# Nanobody design against a Chloroflexota nucleotidyltransferase domain-containing protein

Target, a nucleotidyltransferase domain-containing protein from Chloroflexota (possibly a single domain): MISPEKMAEYRRTAQKRQATAVAKLDERFALGQTIARELADLLRADFGAEQVFLFGSLTDRDLFHTRSDIDLAAWGIAEGRYLAAVAAVTGHQTAFSVDLVRLVETEGIAL

Starting nanobody, numbered sequentially along the chain: QVQLQESGGGLVQAGGSLKLSCTASGLTSSIKSMGWFRQIARKKREFVASIVVSSGSTNYLDSVKGRFIISRDDAKNTLYLQMNSLKPEDTAVYYCAAEVSRYRGGIPLASLYWGQGTQVTVSS

Predicted structure:
């Protein structure tokens, strides 16, 4: 039989470990958003992107988990530069996998 | 719905030449552009060359300009990379890639499809 004192100790340890895991996930979420802004700047500066949108789990902390990607959509990427833009955003850092889609219609579609 | 199959990799001496091929199958009418990437050991995958299907317009990594020639056979849906004056630093796994138009929730998007890669090794 585990004593009431031992059971209370086990519960406190479990609560502390969960609080630490939540804090680490919050830090990773913030890091992902920071990197997404850096990638958007790169796409605008180097590849002619006019609008860049974040989508997927980085838009909602409740959907976010440790293996979440950075998901970007971009409008205005210069003709013939999409493949190079993919190389640039996927090679920028290693903390996150990056997915980039190009919006093909120019008439005001915003995601 | 697009499959890419590379061929033509191998071992070649410095200064030599090699021609890579990539055959596209599936919904090939949706392909907007194709290109080659490479992954040198311990580095991120880097862009090498691309070609726009409709115009034939090309783009190259600066370090390969004048040595590599990208081309495409429209009838065969096959992409080529002629690699000349090869250097040991060109040693890498070479990947074929395709920019494919798709619809997602009624919105036309382009995204990237990859081949499996082919090893090119340039000995000194």
């Amino acid at each position: 039989m585990i004593s009431p004192e031992k059971m209370a100790e086990y519960r406190r340890t479990a609560q502390k470990r969960q609080a630490t895991a939540v804090a680490k996930l919050d830090e990773r979420f913030a890091l992902g958003q920071t990197i997404a802004r850096e990638l958007a700047d790169l796409l605008r500066a180097d590849f002619g992107a006019e609008q860049v949108f974040l989508f997927g789990s980085l838009t909602d902390r409740d959907l976010f988990h440790t293996r979440s990607d950075i998901d970007l959509a971009a409008w205005g990427i210069a003709e013939g530069r999409y493949l190079a833009a993919v190389a640039a955003v996927t090679g920028h850092q290693t903390a996150f996998s990056v997915d980039l889609v190009r919006l093909v219609e120019t008439e005001g579609i915003a995601l | 719905q697009v499959q890419l199959q590379e061929s033509g990799g191998g071992l070649v001496q410095a200064g030599g030449s090699l021609k890579l091929s990539c055959t596209a199958s599936g919904l090939t009418s949706s392909i907007k552009s194709m290109g080659w990437f490479r992954q040198i050991a311990r580095k991120k995958r880097e862009f090498v060359a691309s070609i726009v299907v409709s115009s034939g317009s090309t783009n190259y990594l600066d370090s390969v300009k004048g040595r590599f020639i990208i081309s495409r056979d429209d009838a065969k849906n096959t992409l080529y990379l002629q690699m000349n004056s090869l250097k040991p630093e060109d040693t890498a796994v070479y990947y074929c890639a395709a920019e494919v138009s798709r619809y997602r929730g009624g919105i036309p998007l382009a995204s990237l499809y990859w081949g499996q890669g082919t090893q090119v090794t340039v000995s000194s």

All structures here are computer models, and the effects on binding are predicted from them rather than measured.

## Design 1: L109V

The binder's L109, in CDR3, rests against target V101 and L103. L109V is predicted to leave binding essentially as is, so the starting design remains the parent sequence. Valine only grazes the target from V101 to V104. The shorter hydrophobic side chain appears adequate despite its lighter contact.

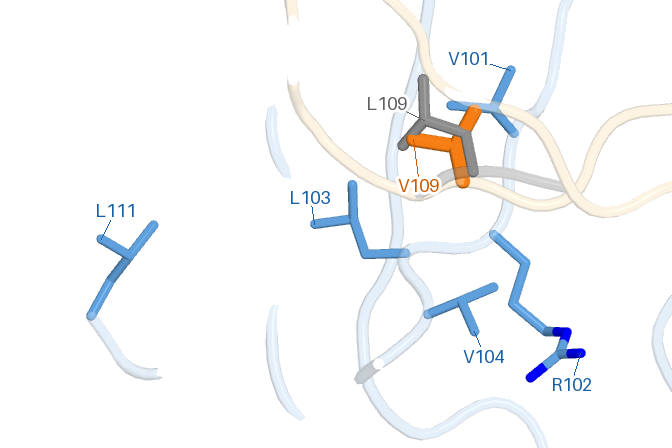
L109V beside target V101, R102, L103 and V104, with the old side chain gray, the new one orange and target residues blue. Each close-up shows one of several predicted models, with close polar atoms joined by dashes; the discussion ignores those that don't recur across predictions.

## Design 2: S101D

S101 in the binder's CDR3 lightly brushes target V104. Swapped into the parent sequence, S101D impairs predicted binding and is dropped. The aspartate forms a salt bridge with target R102 and lies against V104, while binder A110 gains contact with R102. These gains do not explain the decline, though placing a charge beside a valine may carry a desolvation cost.

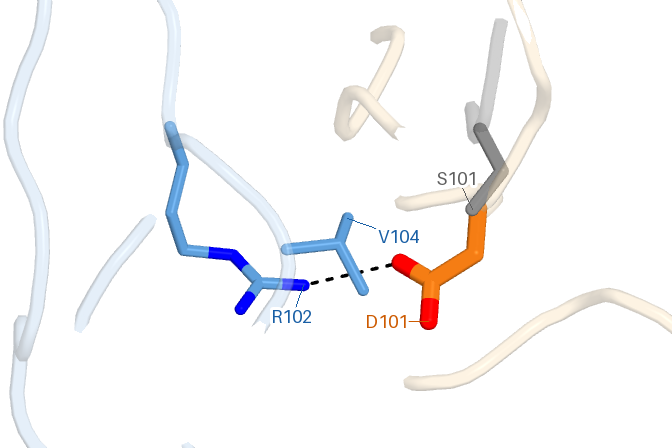
S101D with target R102 and V104.

## Design 3: K32Y

The binder's K32, in CDR1, makes slight contact with target R102. K32Y is predicted to make a tighter binder, and it joins the parent sequence. The tyrosine settles against target E79 and V104. Its ring probably offers a better packing surface, and losing the lysine also removes a positive charge near the arginine.

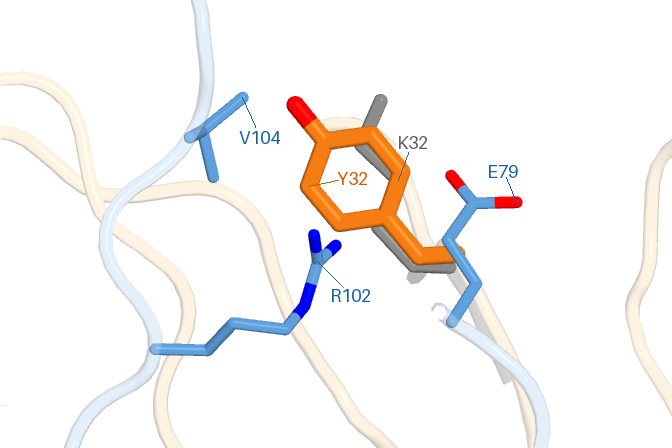
K32Y with target E79, R102 and V104.

## Design 4: S111H

S111 in the binder's CDR3 grazes target Y82 and V101. S111H weakens computed binding and is not kept. The histidine finds no lasting contact with the target, and binder L109 loses its contact with target L103. A ring may be too bulky here, disturbing the neighboring part of the loop.

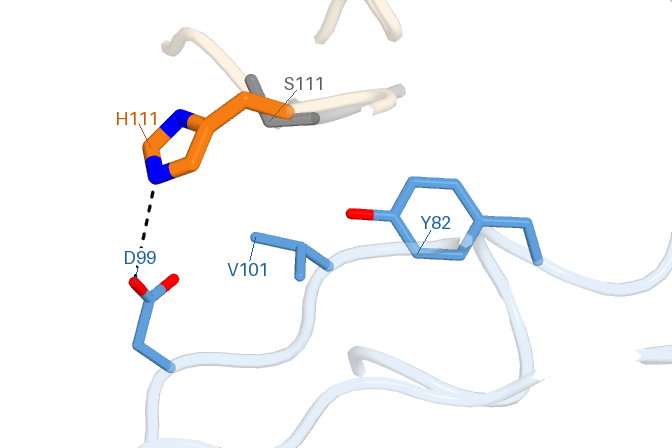
S111H with target Y82, D99 and V101.

## Design 5: A97S+S111G

At the base of the binder's CDR3, A97 just reaches target L83, while S111 brushes target Y82 and V101. Together, A97S+S111G do not appreciably alter predicted binding, and neither is retained. S97 keeps the faint contact with L83, and G111 keeps only the one with Y82. Both positions seem to tolerate small residues, although opposing effects could be hidden in the pair.

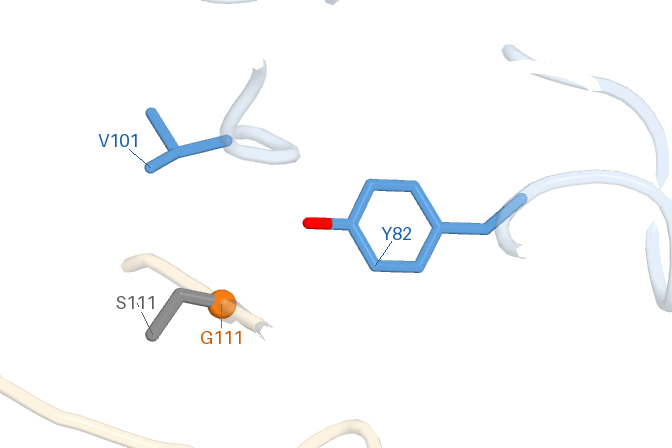
S111G with target Y82 and V101.

## Design 6: S54K+A110T

The binder's S54, in CDR2, skims target E79, and its A110, in CDR3, shares a backbone hydrogen bond with target R102. S54K+A110T is expected to bind more tightly than the parent sequence, and both mutations are carried forward.

T110 preserves the backbone bond, K54 has no persistent target contact, and binder S55 gains a hydrogen bond to E79. Binder Y32 loses its contact with target V104, and binder K44 loses a hydrogen bond to the target's G91 backbone. Threonine suits an extended backbone and might steady the pairing with R102, but the gain cannot be assigned to either mutation alone.

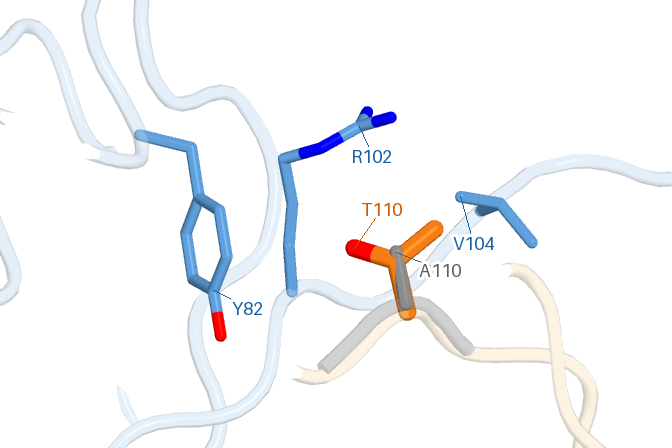
A110T with target Y82, R102 and V104.

## Design 7: S55D+S111W

Binder S55 now hydrogen-bonds to target E79, and binder S111 lies lightly against target Y82 and V101. S55D+S111W greatly weakens predicted binding and is discarded. The nanobody adopts a different pose, with D55 making no stable contact and W111 meeting the target's A110. Repulsion between aspartate and E79 is plausible, as is crowding by tryptophan, and this design cannot separate the two.

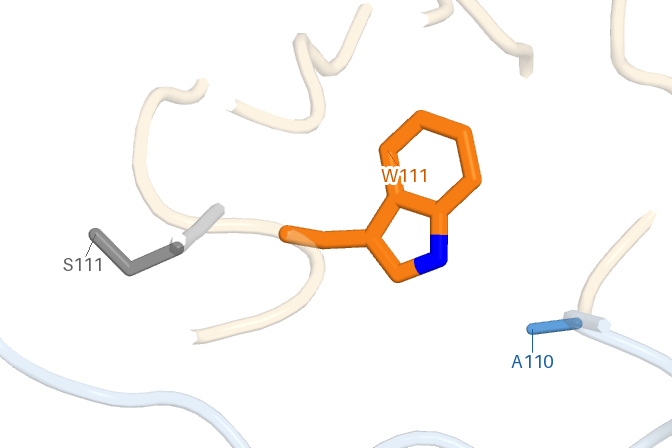
S111W with target A110, showing the old binder laid onto the new pose.

## Design 8: I107Y+T110D

In the binder's CDR3, I107 grazes target L103 and T110 pairs with the backbone of target R102. Introduced into the parent sequence, I107Y+T110D severely impairs modelled binding, so neither is kept. Y107 has no regular target contact. D110 retains the backbone bond, adds a salt bridge to R102 and leans on target V104.

The contacts alone do not account for so large a drop. As with S101D, a new acid reaches R102 in a design that fares worse, but here the tyrosine could be responsible.

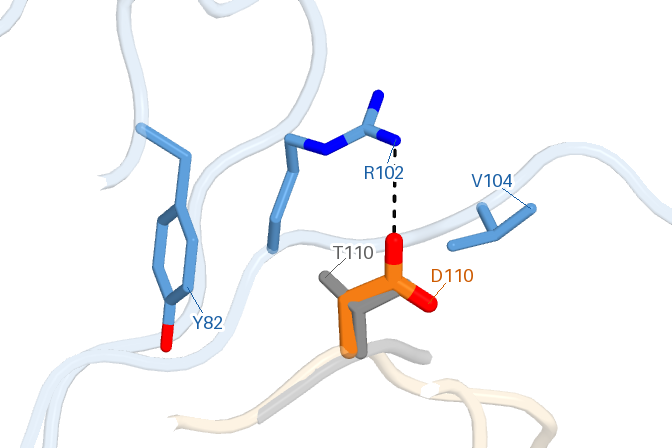
T110D with target Y82, R102 and V104.

## Design 9: S50Y+P108I

The binder's S50, in CDR2, hydrogen-bonds to the backbone of target G80 and touches L83. Its P108, in CDR3, makes a backbone hydrogen bond with target V104 and contacts V104 and T106. S50Y+P108I is predicted to make a much looser binder and is set aside.

Y50 lies against target L83 and A84 without the G80 bond, while binder framework residue F47 loses both of those contacts. I108 pairs with the backbones of target V104 and E105. Binder S55 loses its bond to target E79, and gains at binder Y32, F37 and K44 do not compensate. The tyrosine may displace F47, and removing proline may loosen CDR3, but neither is tested alone.

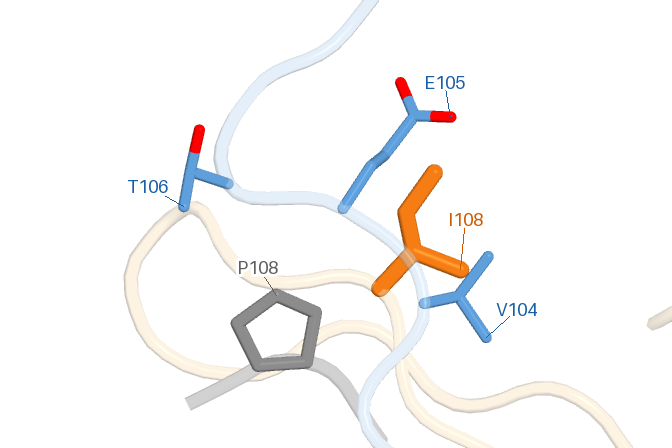
P108I with target V104, E105 and T106.

## Design 10: G35Y

G35, at the end of the binder's CDR1, makes only marginal contact with target L83. G35Y sharply weakens predicted binding and is dropped. The model cannot place this variant on the target reliably, so there are no new contacts to interpret. Glycine probably leaves room for L83 that an aromatic ring would fill.

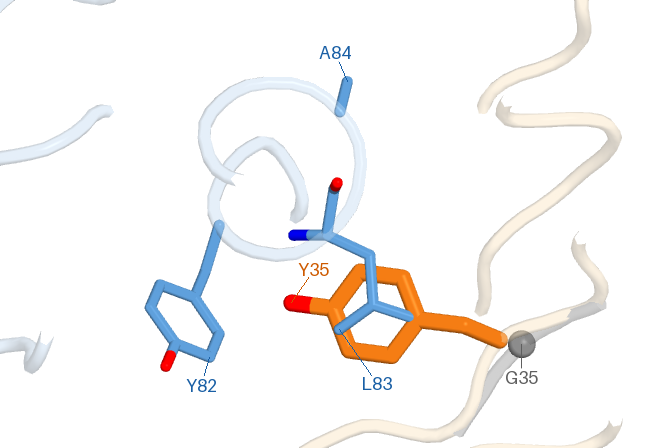
G35Y laid onto the earlier design's pose, with target Y82, L83 and A84.

## Design 11: G35I

The same binder glycine, just within reach of target L83, now becomes isoleucine. G35I severely impairs computed binding, and the parent sequence keeps its glycine. The isoleucine does contact L83, but the pose shifts. Binder F37, R45 and W114 pick up target V86, A87 and T90, respectively, while binder K44, F47 and S50 lose their links to target G91, A84 and G80. Both results at position 35 suggest that L83 needs empty space here.

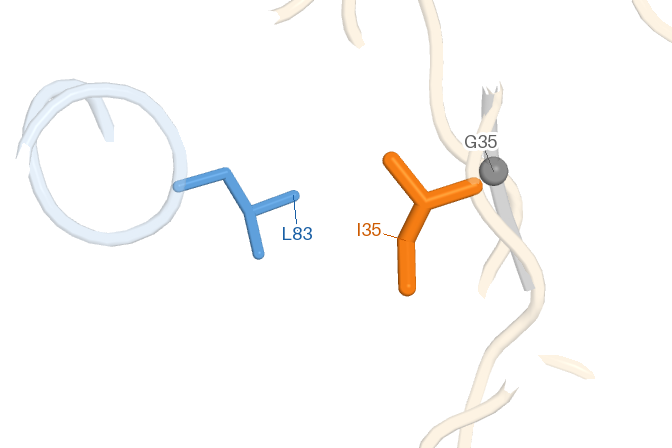
G35I with target L83, showing the old binder laid onto the new pose.

## Design 12: L109G

Binder L109 still sits against target V101 and L103. L109G is expected to give a looser binder than the parent sequence and is not retained. Glycine only skims the target from V101 to V104, and binder S55 loses its bond to target E79. The tolerated valine makes similarly light contacts, so the difference may lie in glycine's flexibility or its complete lack of hydrophobic bulk.

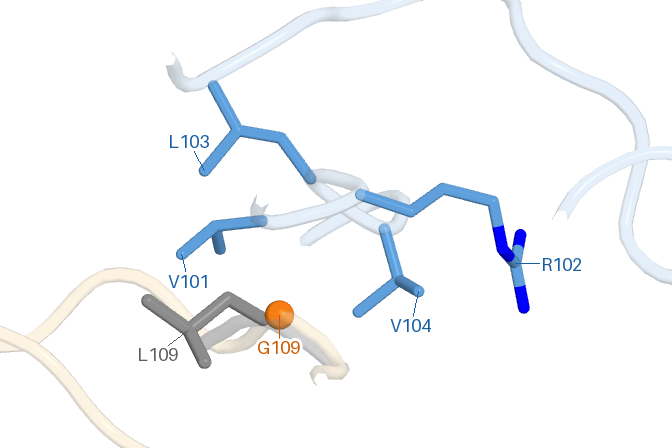
L109G with target V101, R102, L103 and V104.

## Design 13: A97K

Binder A97 lies at the edge of target L83. A97K greatly weakens modelled binding and is discarded. The lysine makes no sustained target contact, and binder L112 loses its contact with L83. Serine was tolerated here alongside S111G, which suggests that lysine's length or charge is what disturbs the hydrophobic pocket.

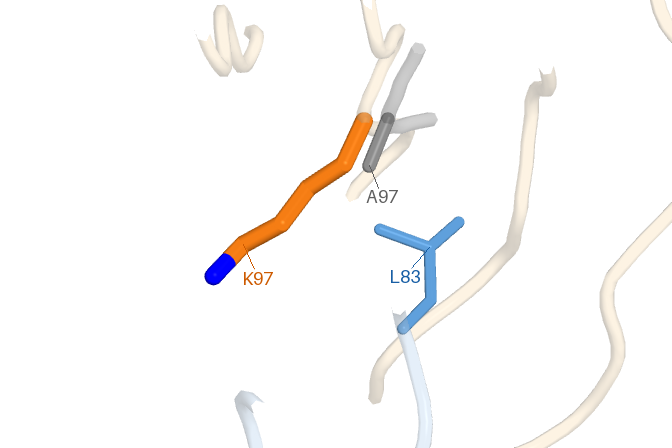
A97K with target L83.

## Design 14: L112V

L112 in the binder's CDR3 rests on Y82, L83 and V86 of the target helix. Swapped into the parent sequence, L112V boosts predicted binding and is carried forward. Valine keeps all three contacts and adds a hydrogen bond from its backbone to Y82. Binder T110 gains a further hydrogen bond to target R102, while binder S50 loses contact with L83. The shorter side chain probably lets the loop sit closer and complete these bonds.

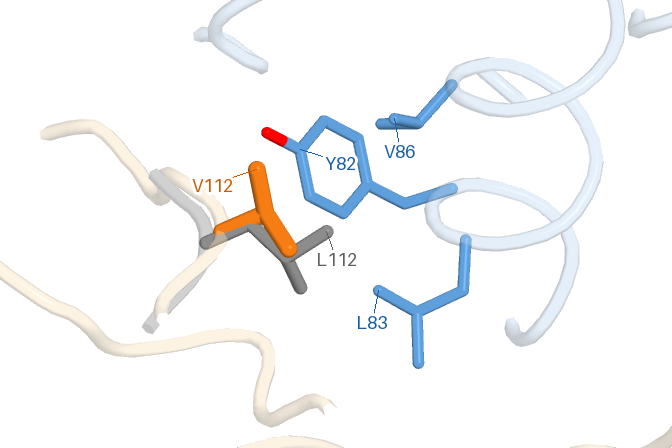
L112V with target Y82, L83 and V86.

## Design 15: E99M

The binder's E99, in CDR3, lies against target Y82 and forms a salt bridge with target R102. E99M is predicted to make a far looser binder and is dropped. Methionine contacts Y82, L83 and V86, but the salt bridge is gone and the pose shifts.

Binder V52, T110 and W114 find new contacts, while binder K44, F47 and N59 lose theirs with target G91, L83 and the G80 backbone. The charge pair likely holds the nanobody in register in a way that extra hydrophobic contact cannot.

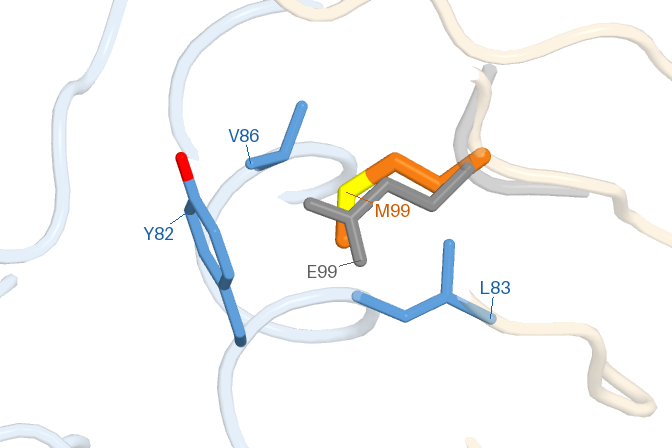
E99M with target Y82, L83 and V86, showing the old binder laid onto the new pose.

## Design 16: S111T

Binder S111 has only glancing contacts with target Y82 and V101. S111T leaves computed binding about where it was, so serine stays. Threonine brushes target Y82, D99, L100 and V101 without engaging any firmly. Taken with the earlier variants, this suggests a position that accepts small residues and has little room for rings.

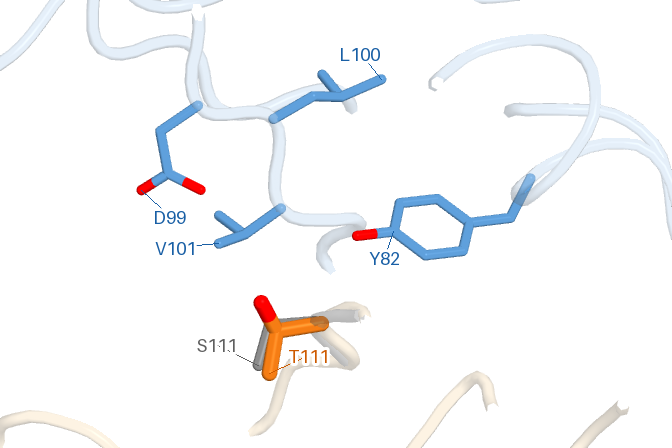
S111T with target Y82, D99, L100 and V101.

## Design 17: S57K

S57 in the binder's CDR2 has no consistent contact with the target. S57K is predicted to make the binder neither tighter nor looser, and it is not adopted. The lysine reaches target E79 but forms no salt bridge. Such a peripheral contact probably contributes little.

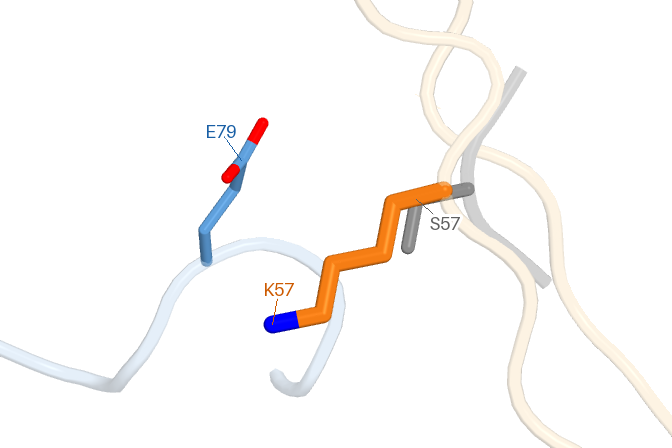
S57K with target E79.

## The final design

The best design is design 14, which carries K32Y+S54K+A110T+L112V. Its predicted binding is far better than that of the starting nanobody, and its interface is modelled with confidence.

Final sequence: QVQLQESGGGLVQAGGSLKLSCTASGLTSSIYSMGWFRQIARKKREFVASIVVKSGSTNYLDSVKGRFIISRDDAKNTLYLQMNSLKPEDTAVYYCAAEVSRYRGGIPLTSVYWGQGTQVTVSS

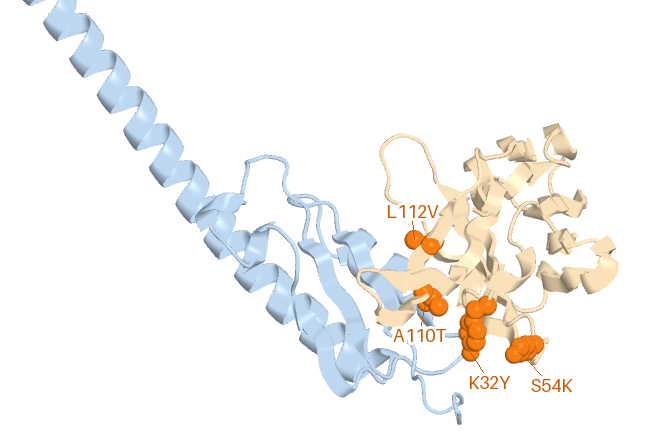
The final complex, with the target pale blue, the binder pale orange and the side chains that differ from the start as orange spheres.

## What this target wants from a binder

The predictions favor a hydrophobic pocket for the target helix bearing Y82, L83, A84, V86 and A87. The binder's framework aromatics F37 and F47 supply much of it, along with position 112, where valine outperforms leucine. Binder N59 and K44 flank the helix at target G80 and G91. Glycine at binder position 35 and a small residue at 97 appear to leave the room that L83 needs.

They also favor a CDR3 that pairs with the target's strand and adjoining loop, through backbone bonds from binder T110 to target R102 and from binder P108 to target V104. Binder position 109 suits leucine or valine beside target V101 and L103, and position 111 does best when small. Binder E99 should keep its salt bridge to R102. Tyrosine is preferred to lysine at binder position 32, although its contacts do not persist in the final model, and K54 and T110 are supported only as a pair.

The models argue against bulk at binder positions 35, 97 and 111, glycine at 109, and trading the charge at 99 for hydrophobic contact. Extra acids near target R102 or E79 appear only in designs that fare worse, though only S101D is tested alone. New contacts do not by themselves improve predicted binding, particularly when they shift the pose or displace existing ones.